Reading a minibinder interface on an Acinetobacter acetyltransferase

The target is an acetyltransferase from Acinetobacter, and the sequence below may be only one domain of it. Enzymes of this kind move an acetyl group from acetyl-CoA onto another molecule. The binder is a minibinder of 79 residues. Every structure and every outcome described here is computed; nothing has been measured in a laboratory.

Target sequence: MAYFSLSFKEVTLNPEKVSRTLIRKLDGFSKHATTVKAFLIGQIGKNSLVADNPLCLQDILKEAYNAIAQAQALVGGRIVILECEDTPKLIELYERHGYKILEIAEESSLKTMYTSIIE

Starting binder sequence: SDEFMEMMGLTEEELRSPNFFFIFVMFDENLRARIEIGRRGGRWPLRFELNGRVEYHVARSPREVFRLLRRFFREVERQ

Backbone model:
């Protein structure tokens, strides 16, 4: 069984590590923004993260993007984020799916990673 | 069931956020379940989908949201 949740949140950027050029792209409005609005893919199923089933993650992300496309028309939003354990295997897995590390102000054992939904 | 509620991870604090929006999806070979919950004017419209069947509800409180969710998950378990 695969599962995920999707919610909408504001993320506070780390201004010392995120350039003003990137802030403007993420905010879409101001290079001085301190927060950005994002769709959070959360509660990704523990059974679906088993390393020997990469098609399960692709299926989960496809379903999440379909849900985001419907919601984006209603609430807006420019990026999708997720939070993963800070291990090379997981970071590389999400990088293969188009995600990049997003430096946020909050200290956490988890890494925040993002992808853009607006070209 | 309490297991599905834990997997979903939805809290009352989240429900009370003014910009609340939440989708939960479960699927495997024989099951597709989807929950959509929004916030509108002090109410929570809900859409439940289970294997192609769709139901709509409007909750008037977080307690009612959780009651409807538990009822839906009991139906999922009977699949």
């Amino acid at each position: 069984m695969a599962y995920f949740s999707l919610s909408f949140k504001e993320v506070t950027l780390n201004p010392e590590k995120v350039s003003r050029t990137l802030i403007r792209k993420l905010d879409g409005f101001s290079k001085h923004a301190t927060t950005v609005k994002a769709f959070l893919i959360g509660q990704i199923g523990k059974n679906s993260l088993v390393a020997d089933n990469p098609l399960c993650l692709q299926d989960i992300l496809k379903e999440a993007y379909n849900a985001i496309a419907q919601a984006q028309a209603l609430v807006g939003g420019r990026i999708v984020i997720l939070e993963c354990e800070d291990t090379p295997k997981l970071i590389e897995l999400y990088e293969r799916h188009g995600y990049k590390i997003l430096e946020i102000a909050e200290e956490s054992s988890l890494k925040t990673m993002y992808t853009s939904i607006i070209e | 069931s309490d297991e599905f509620m834990e997997m979903m991870g939805l809290t009352e604090e989240e429900l009370r956020s003014p910009n609340f929006f939440f989708i939960f999806v479960m699927f495997d070979e024989n099951l597709r379940a989807r929950i959509e919950i929004g916030r509108r004017g002090g109410r929570w419209p809900l859409r439940f989908e289970l294997n192609g069947r769709v139901e709509y509800h409007v909750a008037r409180s977080p307690r009612e949201v959780f009651r409807l969710l538990r009822r839906f998950f009991r139906e999922v378990e009977r699949q």

The site centers on a target strand running from A2 to F8. Beside it are helix residues, among them the acidic pair D59 and E63, the polar Q70, and the small or greasy I60, A67, A71, L74 and V75. F39, on another strand, and Q43, in a loop, complete the surface. The binder lays its own first strand, F21 to F27, along the target strand. Backbone hydrogen bonds join binder I23 to target L6, V25 to F4, and F27 to A2. The side chains between and around those bonds do the rest, helped by binder R32, which forms a salt bridge with target E63. This starting design is the first template, and each round edits the best design so far.

What happens if the middle of the binder's strand gets bulkier and more polar, with I23W/F24Y/R34S? In the template, I23 bonds to L6 through its backbone and packs against it, F24 lies on Y3, F4 and S5, and R34, on the second strand, rests on A67 and hydrogen-bonds to Q70. Predicted binding is far weaker, and the template stays. The model can no longer place the binder with confidence, so there are no new contacts to read. The extra bulk of tryptophan may be part of the problem, but three edits came together and none can be blamed alone.

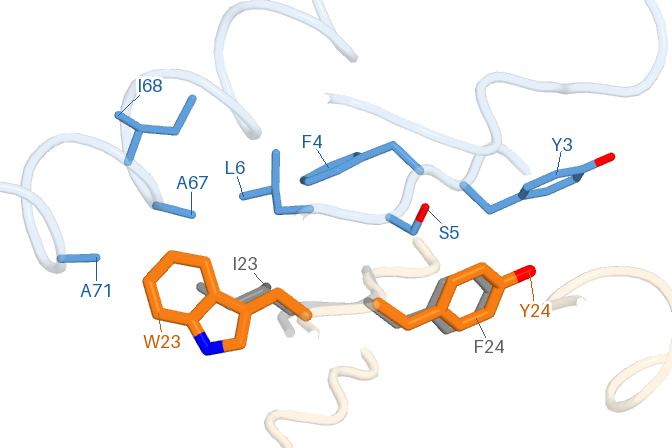
Close-up of I23W and F24Y, old side chains gray and new ones orange, with target residues Y3, F4, S5, L6, A67, I68 and A71 in blue. These views use one predicted model apiece and draw its polar contacts as dashes; some don't hold up in repeat predictions, and the text doesn't count them.

Can a smaller, branched side chain replace the phenylalanine at the start of the strand? The edit is F21I, and F21 touches L6, S7, F39 and A71. Predicted binding is about the same, so the template is kept. I21 packs on F8 instead. Isoleucine is still greasy, which probably helps it hold its own despite the smaller footprint.

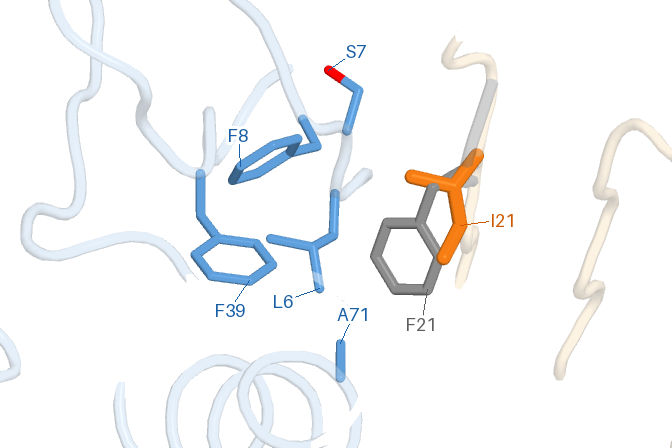
Close-up of F21I, old side chain gray and new one orange, with target residues L6, S7, F8, F39 and A71 in blue.

What if three positions on that strand change at once, as F21L/V25L/F27K? F21 has the contacts just described, V25 bonds to F4 through its backbone and packs on it, and F27 bonds to A2 the same way while its ring covers A2, D59, I60 and E63. Predicted binding is weaker, and the template stands. L21 has only faint contacts, L25 reaches E63 as well as F4, and K27 gains a salt bridge with E63. Elsewhere, D28 now meets M1, but R34 loses its hydrogen bond to Q70. Lysine's charge suits E63, yet it gives up the aromatic packing of F27, which may cost more than it earns. The edits are not separated here.

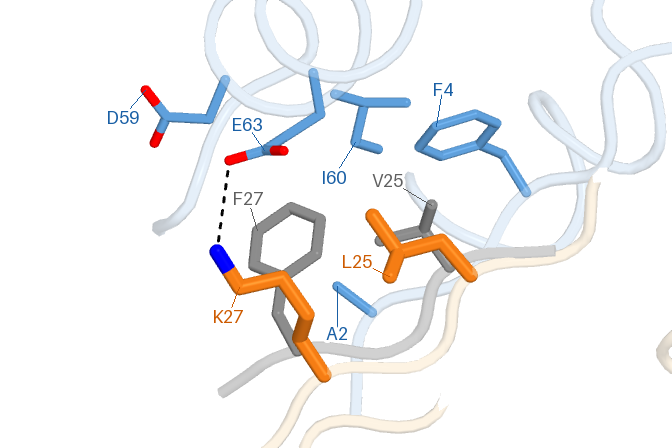
Close-up of F27K and V25L, old side chains gray and new ones orange, with target residues A2, F4, D59, I60 and E63 in blue.

Does it help to move aromatic bulk around, with M8F/F27I/L31F? M8, on the first helix, only grazes S5 and Q43; L31, on the second strand, grazes M1; F27 has the broad contact described above. Predicted binding is weaker, and the template is unchanged. F8 does settle on Y3, S5 and Q43, but I27 keeps only its backbone bond to A2, and F31 finds no lasting contact. M7 also lets go of Y3, F24 of S5, and R34 of its bond to Q70. The gain at position 8 seems too small to offset these losses, though the blame cannot be divided among the edits.

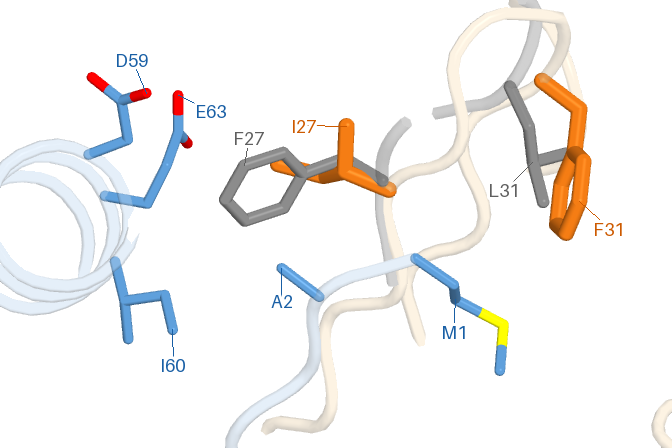
Close-up of F27I and L31F, old side chains gray and new ones orange, with target residues M1, A2, D59, I60 and E63 in blue.

What if two glycines are given side chains, as G9L/G38F? G9 is in the loop after the first helix and G38 is on the second strand; neither has a steady contact with the target. Predicted binding is stronger, and this design becomes the new template. L9 now packs on Q43, while F38 still has no steady partner. A leucine offers greasy surface where glycine had none, which may explain part of the gain, but the two edits were made together.

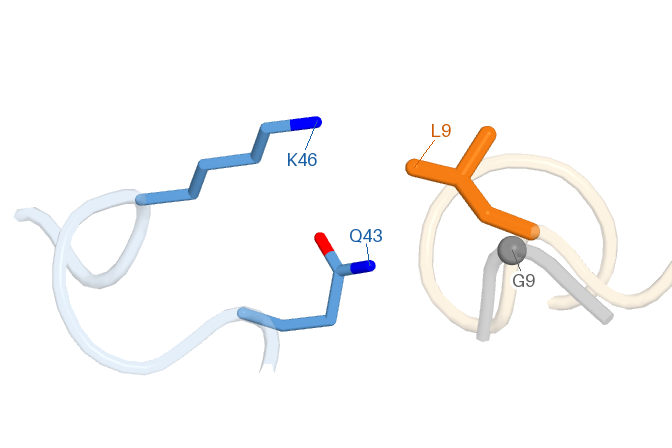
Close-up of G9L, old side chain gray and new one orange, with target residues Q43 and K46 in blue.

Does the methionine near the end of the strand matter for its particular shape? The edit is M26L, and M26 packs on M1 and Y3. Predicted binding is about the same, and the template stays. L26 touches the same two residues. Both side chains are flexible, greasy and similar in size, so a near tie is unsurprising.

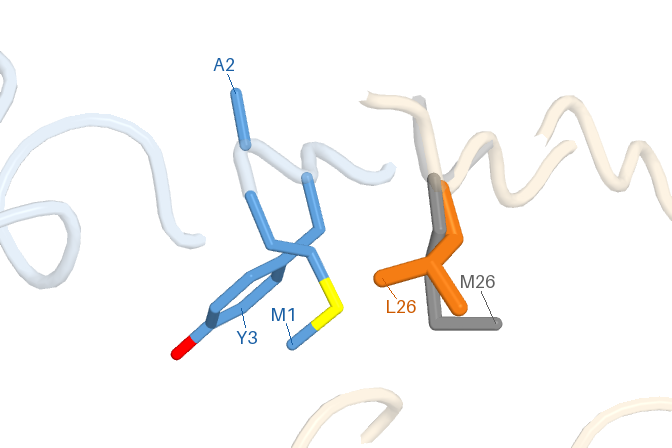
Close-up of M26L, old side chain gray and new one orange, with target residues M1, A2 and Y3 in blue.

What does leucine do at position 21 when it is the only edit, F21L? In the current template F21 spreads over L6, S7, F8, F39 and A71. Predicted binding is stronger, and the edited design becomes the template. Oddly, L21 has a smaller footprint, packing on V75 alone, so the contacts do not explain the gain. The result does suggest that leucine was not what weakened the earlier triple edit.

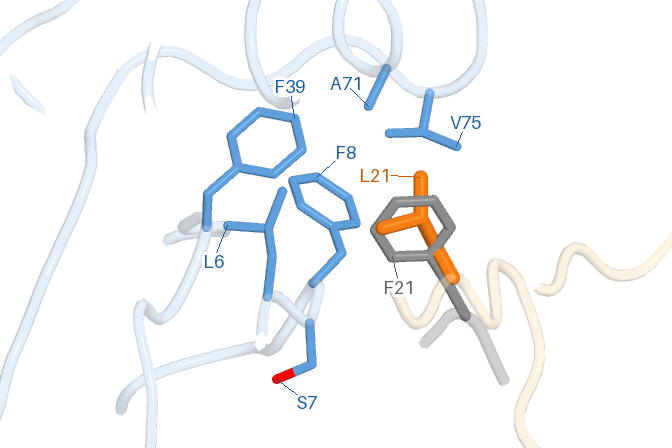
Close-up of F21L, old side chain gray and new one orange, with target residues L6, S7, F8, F39, A71 and V75 in blue.

Can histidine stand in for phenylalanine beside the acidic residues, in F4E/L9I/F27H? F4, on the first helix, has no steady target contact; L9 grazes Q43 and K46; F27 bonds to A2 through its backbone and packs on A2 and I60. Predicted binding is far weaker, and the template is kept. H27 hydrogen-bonds to E63, but R32 loses its salt bridge with that same residue. E4 touches nothing on the target, and I9 has no steady contact. Trading a greasy ring for a more polar one, and losing a charge pair, could both hurt, but the three edits cannot be told apart.

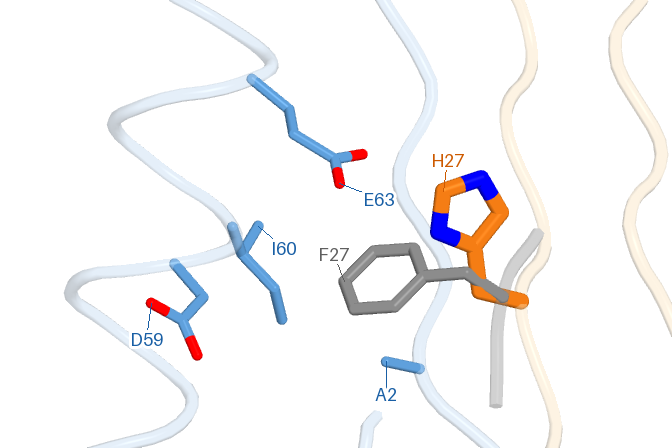
Close-up of F27H, old side chain gray and new one orange, with target residues A2, D59, I60 and E63 in blue.

What if charge is trimmed from the edge of the interface, with D28S/R34Q/E36M? All three residues have only light contacts: D28 with M1, R34 with A67 and Q70, and E36 with Q70. Predicted binding is stronger, and the triple edit becomes the template. S28 and Q34 graze the same residues as before, while M36 also brushes A71 and L74. Elsewhere, the backbone of M7 gains a hydrogen bond to Q43, and L21 now packs on F8 and F39. Methionine is a better match than glutamate for greasy neighbors such as L74, which may contribute, though no single edit can claim the result.

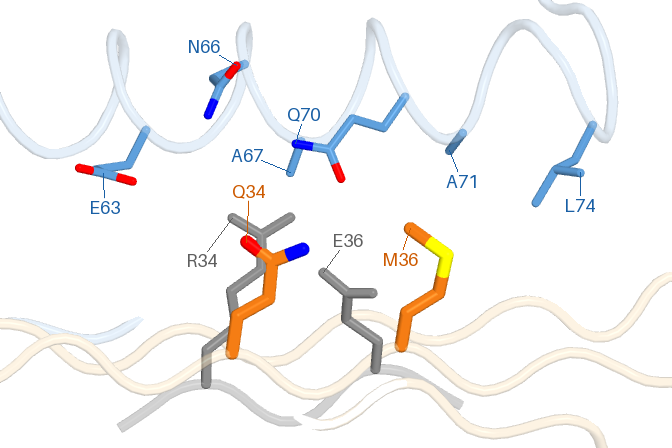
Close-up of R34Q and E36M, old side chains gray and new ones orange, with target residues E63, N66, A67, Q70, A71 and L74 in blue.

Does a change far from the target register at all? The edit is E55T, on the binder's fourth strand, where E55 has no steady target contact. Predicted binding is about the same, and the template stays. T55 makes no contact either, which fits the flat result.

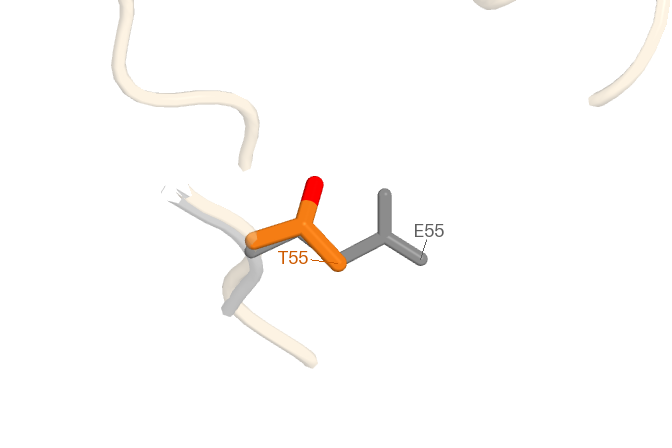
Close-up of E55T, old side chain gray and new one orange, with no target residue close enough to be drawn.

How does tryptophan fare at position 23 when it is the only edit, I23W? I23 bonds to L6 through its backbone and packs on L6 and A67. Predicted binding is far weaker, and the template holds. This time there is a pose to read: W23 keeps the backbone bond and packs on L6 and A71. M7 gains M1, but L9 loses Q43 and L21 loses F39. The larger side chain probably crowds the middle of the strand and disturbs its neighbors.

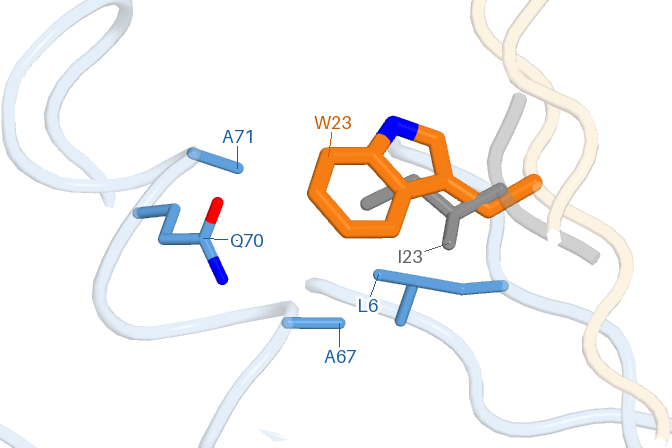
Close-up of I23W, old side chain gray and new one orange, with target residues L6, A67, Q70 and A71 in blue.

What about P45H, on the third strand, where P45 has no steady target contact? Predicted binding is about the same, and the template is unchanged. H45 also stays clear of the target, so the interface has little reason to respond.

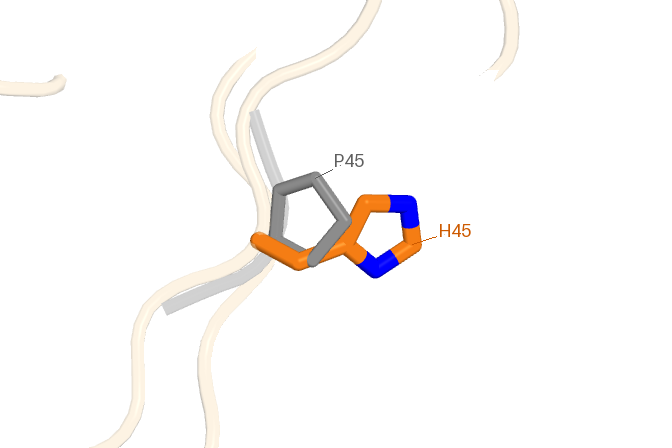
Close-up of P45H, old side chain gray and new one orange, with no target residue close enough to be drawn.

Can the fourth strand accept a proline, V54P? V54 does not touch the target steadily. Predicted binding is about the same, and the template remains. P54 has no contact either. Proline often disrupts strands, so this near tie should not be read as proof that the fold tolerates it.

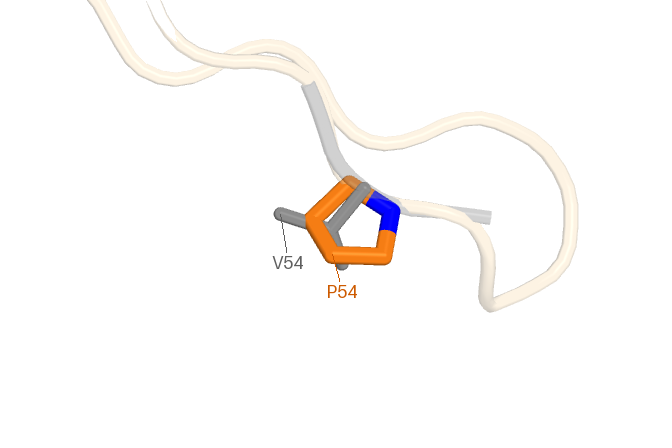
Close-up of V54P, old side chain gray and new one orange, with no target residue close enough to be drawn.

Does the first helix need its phenylalanine at position 4, or will F4L do? F4 has no steady target contact. Predicted binding is about the same, and the template stays. L4 is also out of reach of the target, and one greasy side chain has simply replaced another.

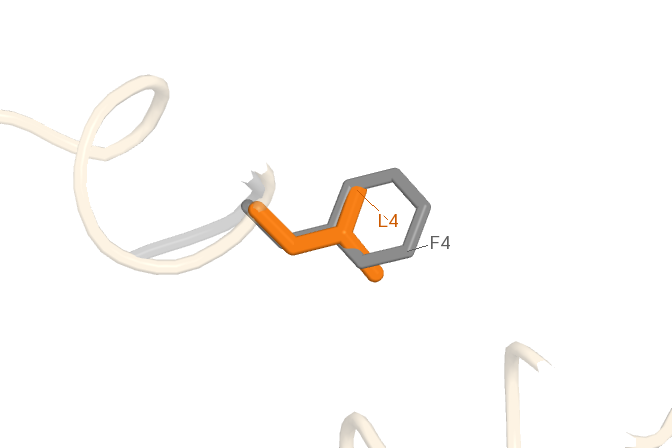
Close-up of F4L, old side chain gray and new one orange, with no target residue close enough to be drawn.

If the backbone bond at position 25 is kept, does the side chain still count? The edit is V25S, and V25 both bonds to F4 through its backbone and packs on it. Predicted binding is weaker, and the template is kept. S25 has the same bond and still packs on F4. Serine is smaller and more polar than valine, so it likely makes a poorer partner for that aromatic ring.

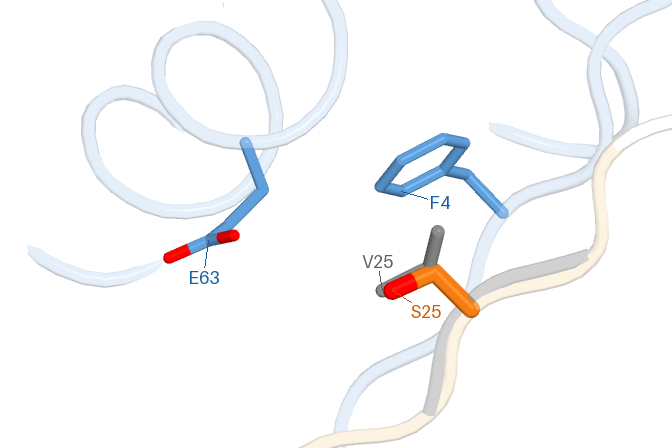
Close-up of V25S, old side chain gray and new one orange, with target residues F4 and E63 in blue.

And what if the loop before the strand loses a side chain, N19G? N19 only brushes F8. Predicted binding is about the same, so the template stays. G19 has no steady contact, and the touch that disappears was slight to begin with.

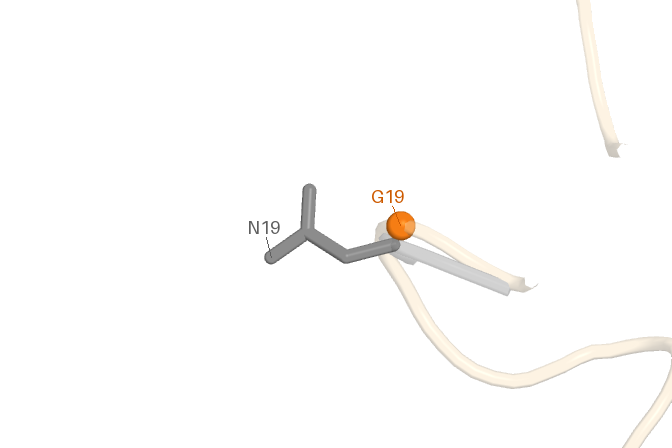
Close-up of N19G, old side chain gray and new one orange, with no target residue close enough to be drawn.

The best design is therefore the template set by D28S/R34Q/E36M, which also carries G9L/G38F and F21L. Its predicted binding is far stronger than that of the starting design, and its modelled interface is confident.

Final binder sequence: SDEFMEMMLLTEEELRSPNFLFIFVMFSENLRAQIMIFRRGGRWPLRFELNGRVEYHVARSPREVFRLLRRFFREVERQ

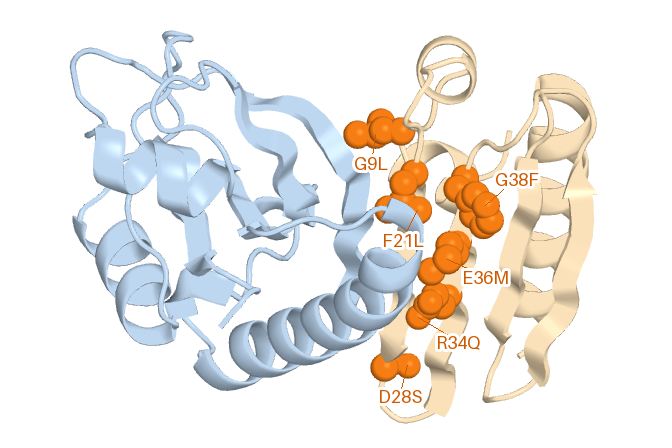
The whole final complex, with the target in pale blue, the binder in pale orange, and the side chains that differ from the start as orange spheres.

What does this target want from a binder? The predictions favor a strand laid along A2 to F8, with backbone bonds from positions 23, 25 and 27. Position 23 favors isoleucine; tryptophan fares far worse there, alone or in company. Position 25 favors a greasy side chain such as valine over serine. Position 27 favors phenylalanine, resting near A2, I60 and E63: lysine, isoleucine and histidine all appear in weaker designs, though always alongside other edits. Position 21 favors leucine, with isoleucine and phenylalanine about level in the starting design, and position 26 accepts methionine or leucine.

Around the strand, R32 is worth keeping for its salt bridge with E63. Leucine at 9, phenylalanine at 38, and the serine, glutamine and methionine at 28, 34 and 36 came in with winning groups, so their separate worth is unknown. What to avoid, on this evidence, is oversized bulk at the center of the strand, and polar replacements for its greasy side chains, even when they promise a new bond to E63. Single edits well away from the target changed little.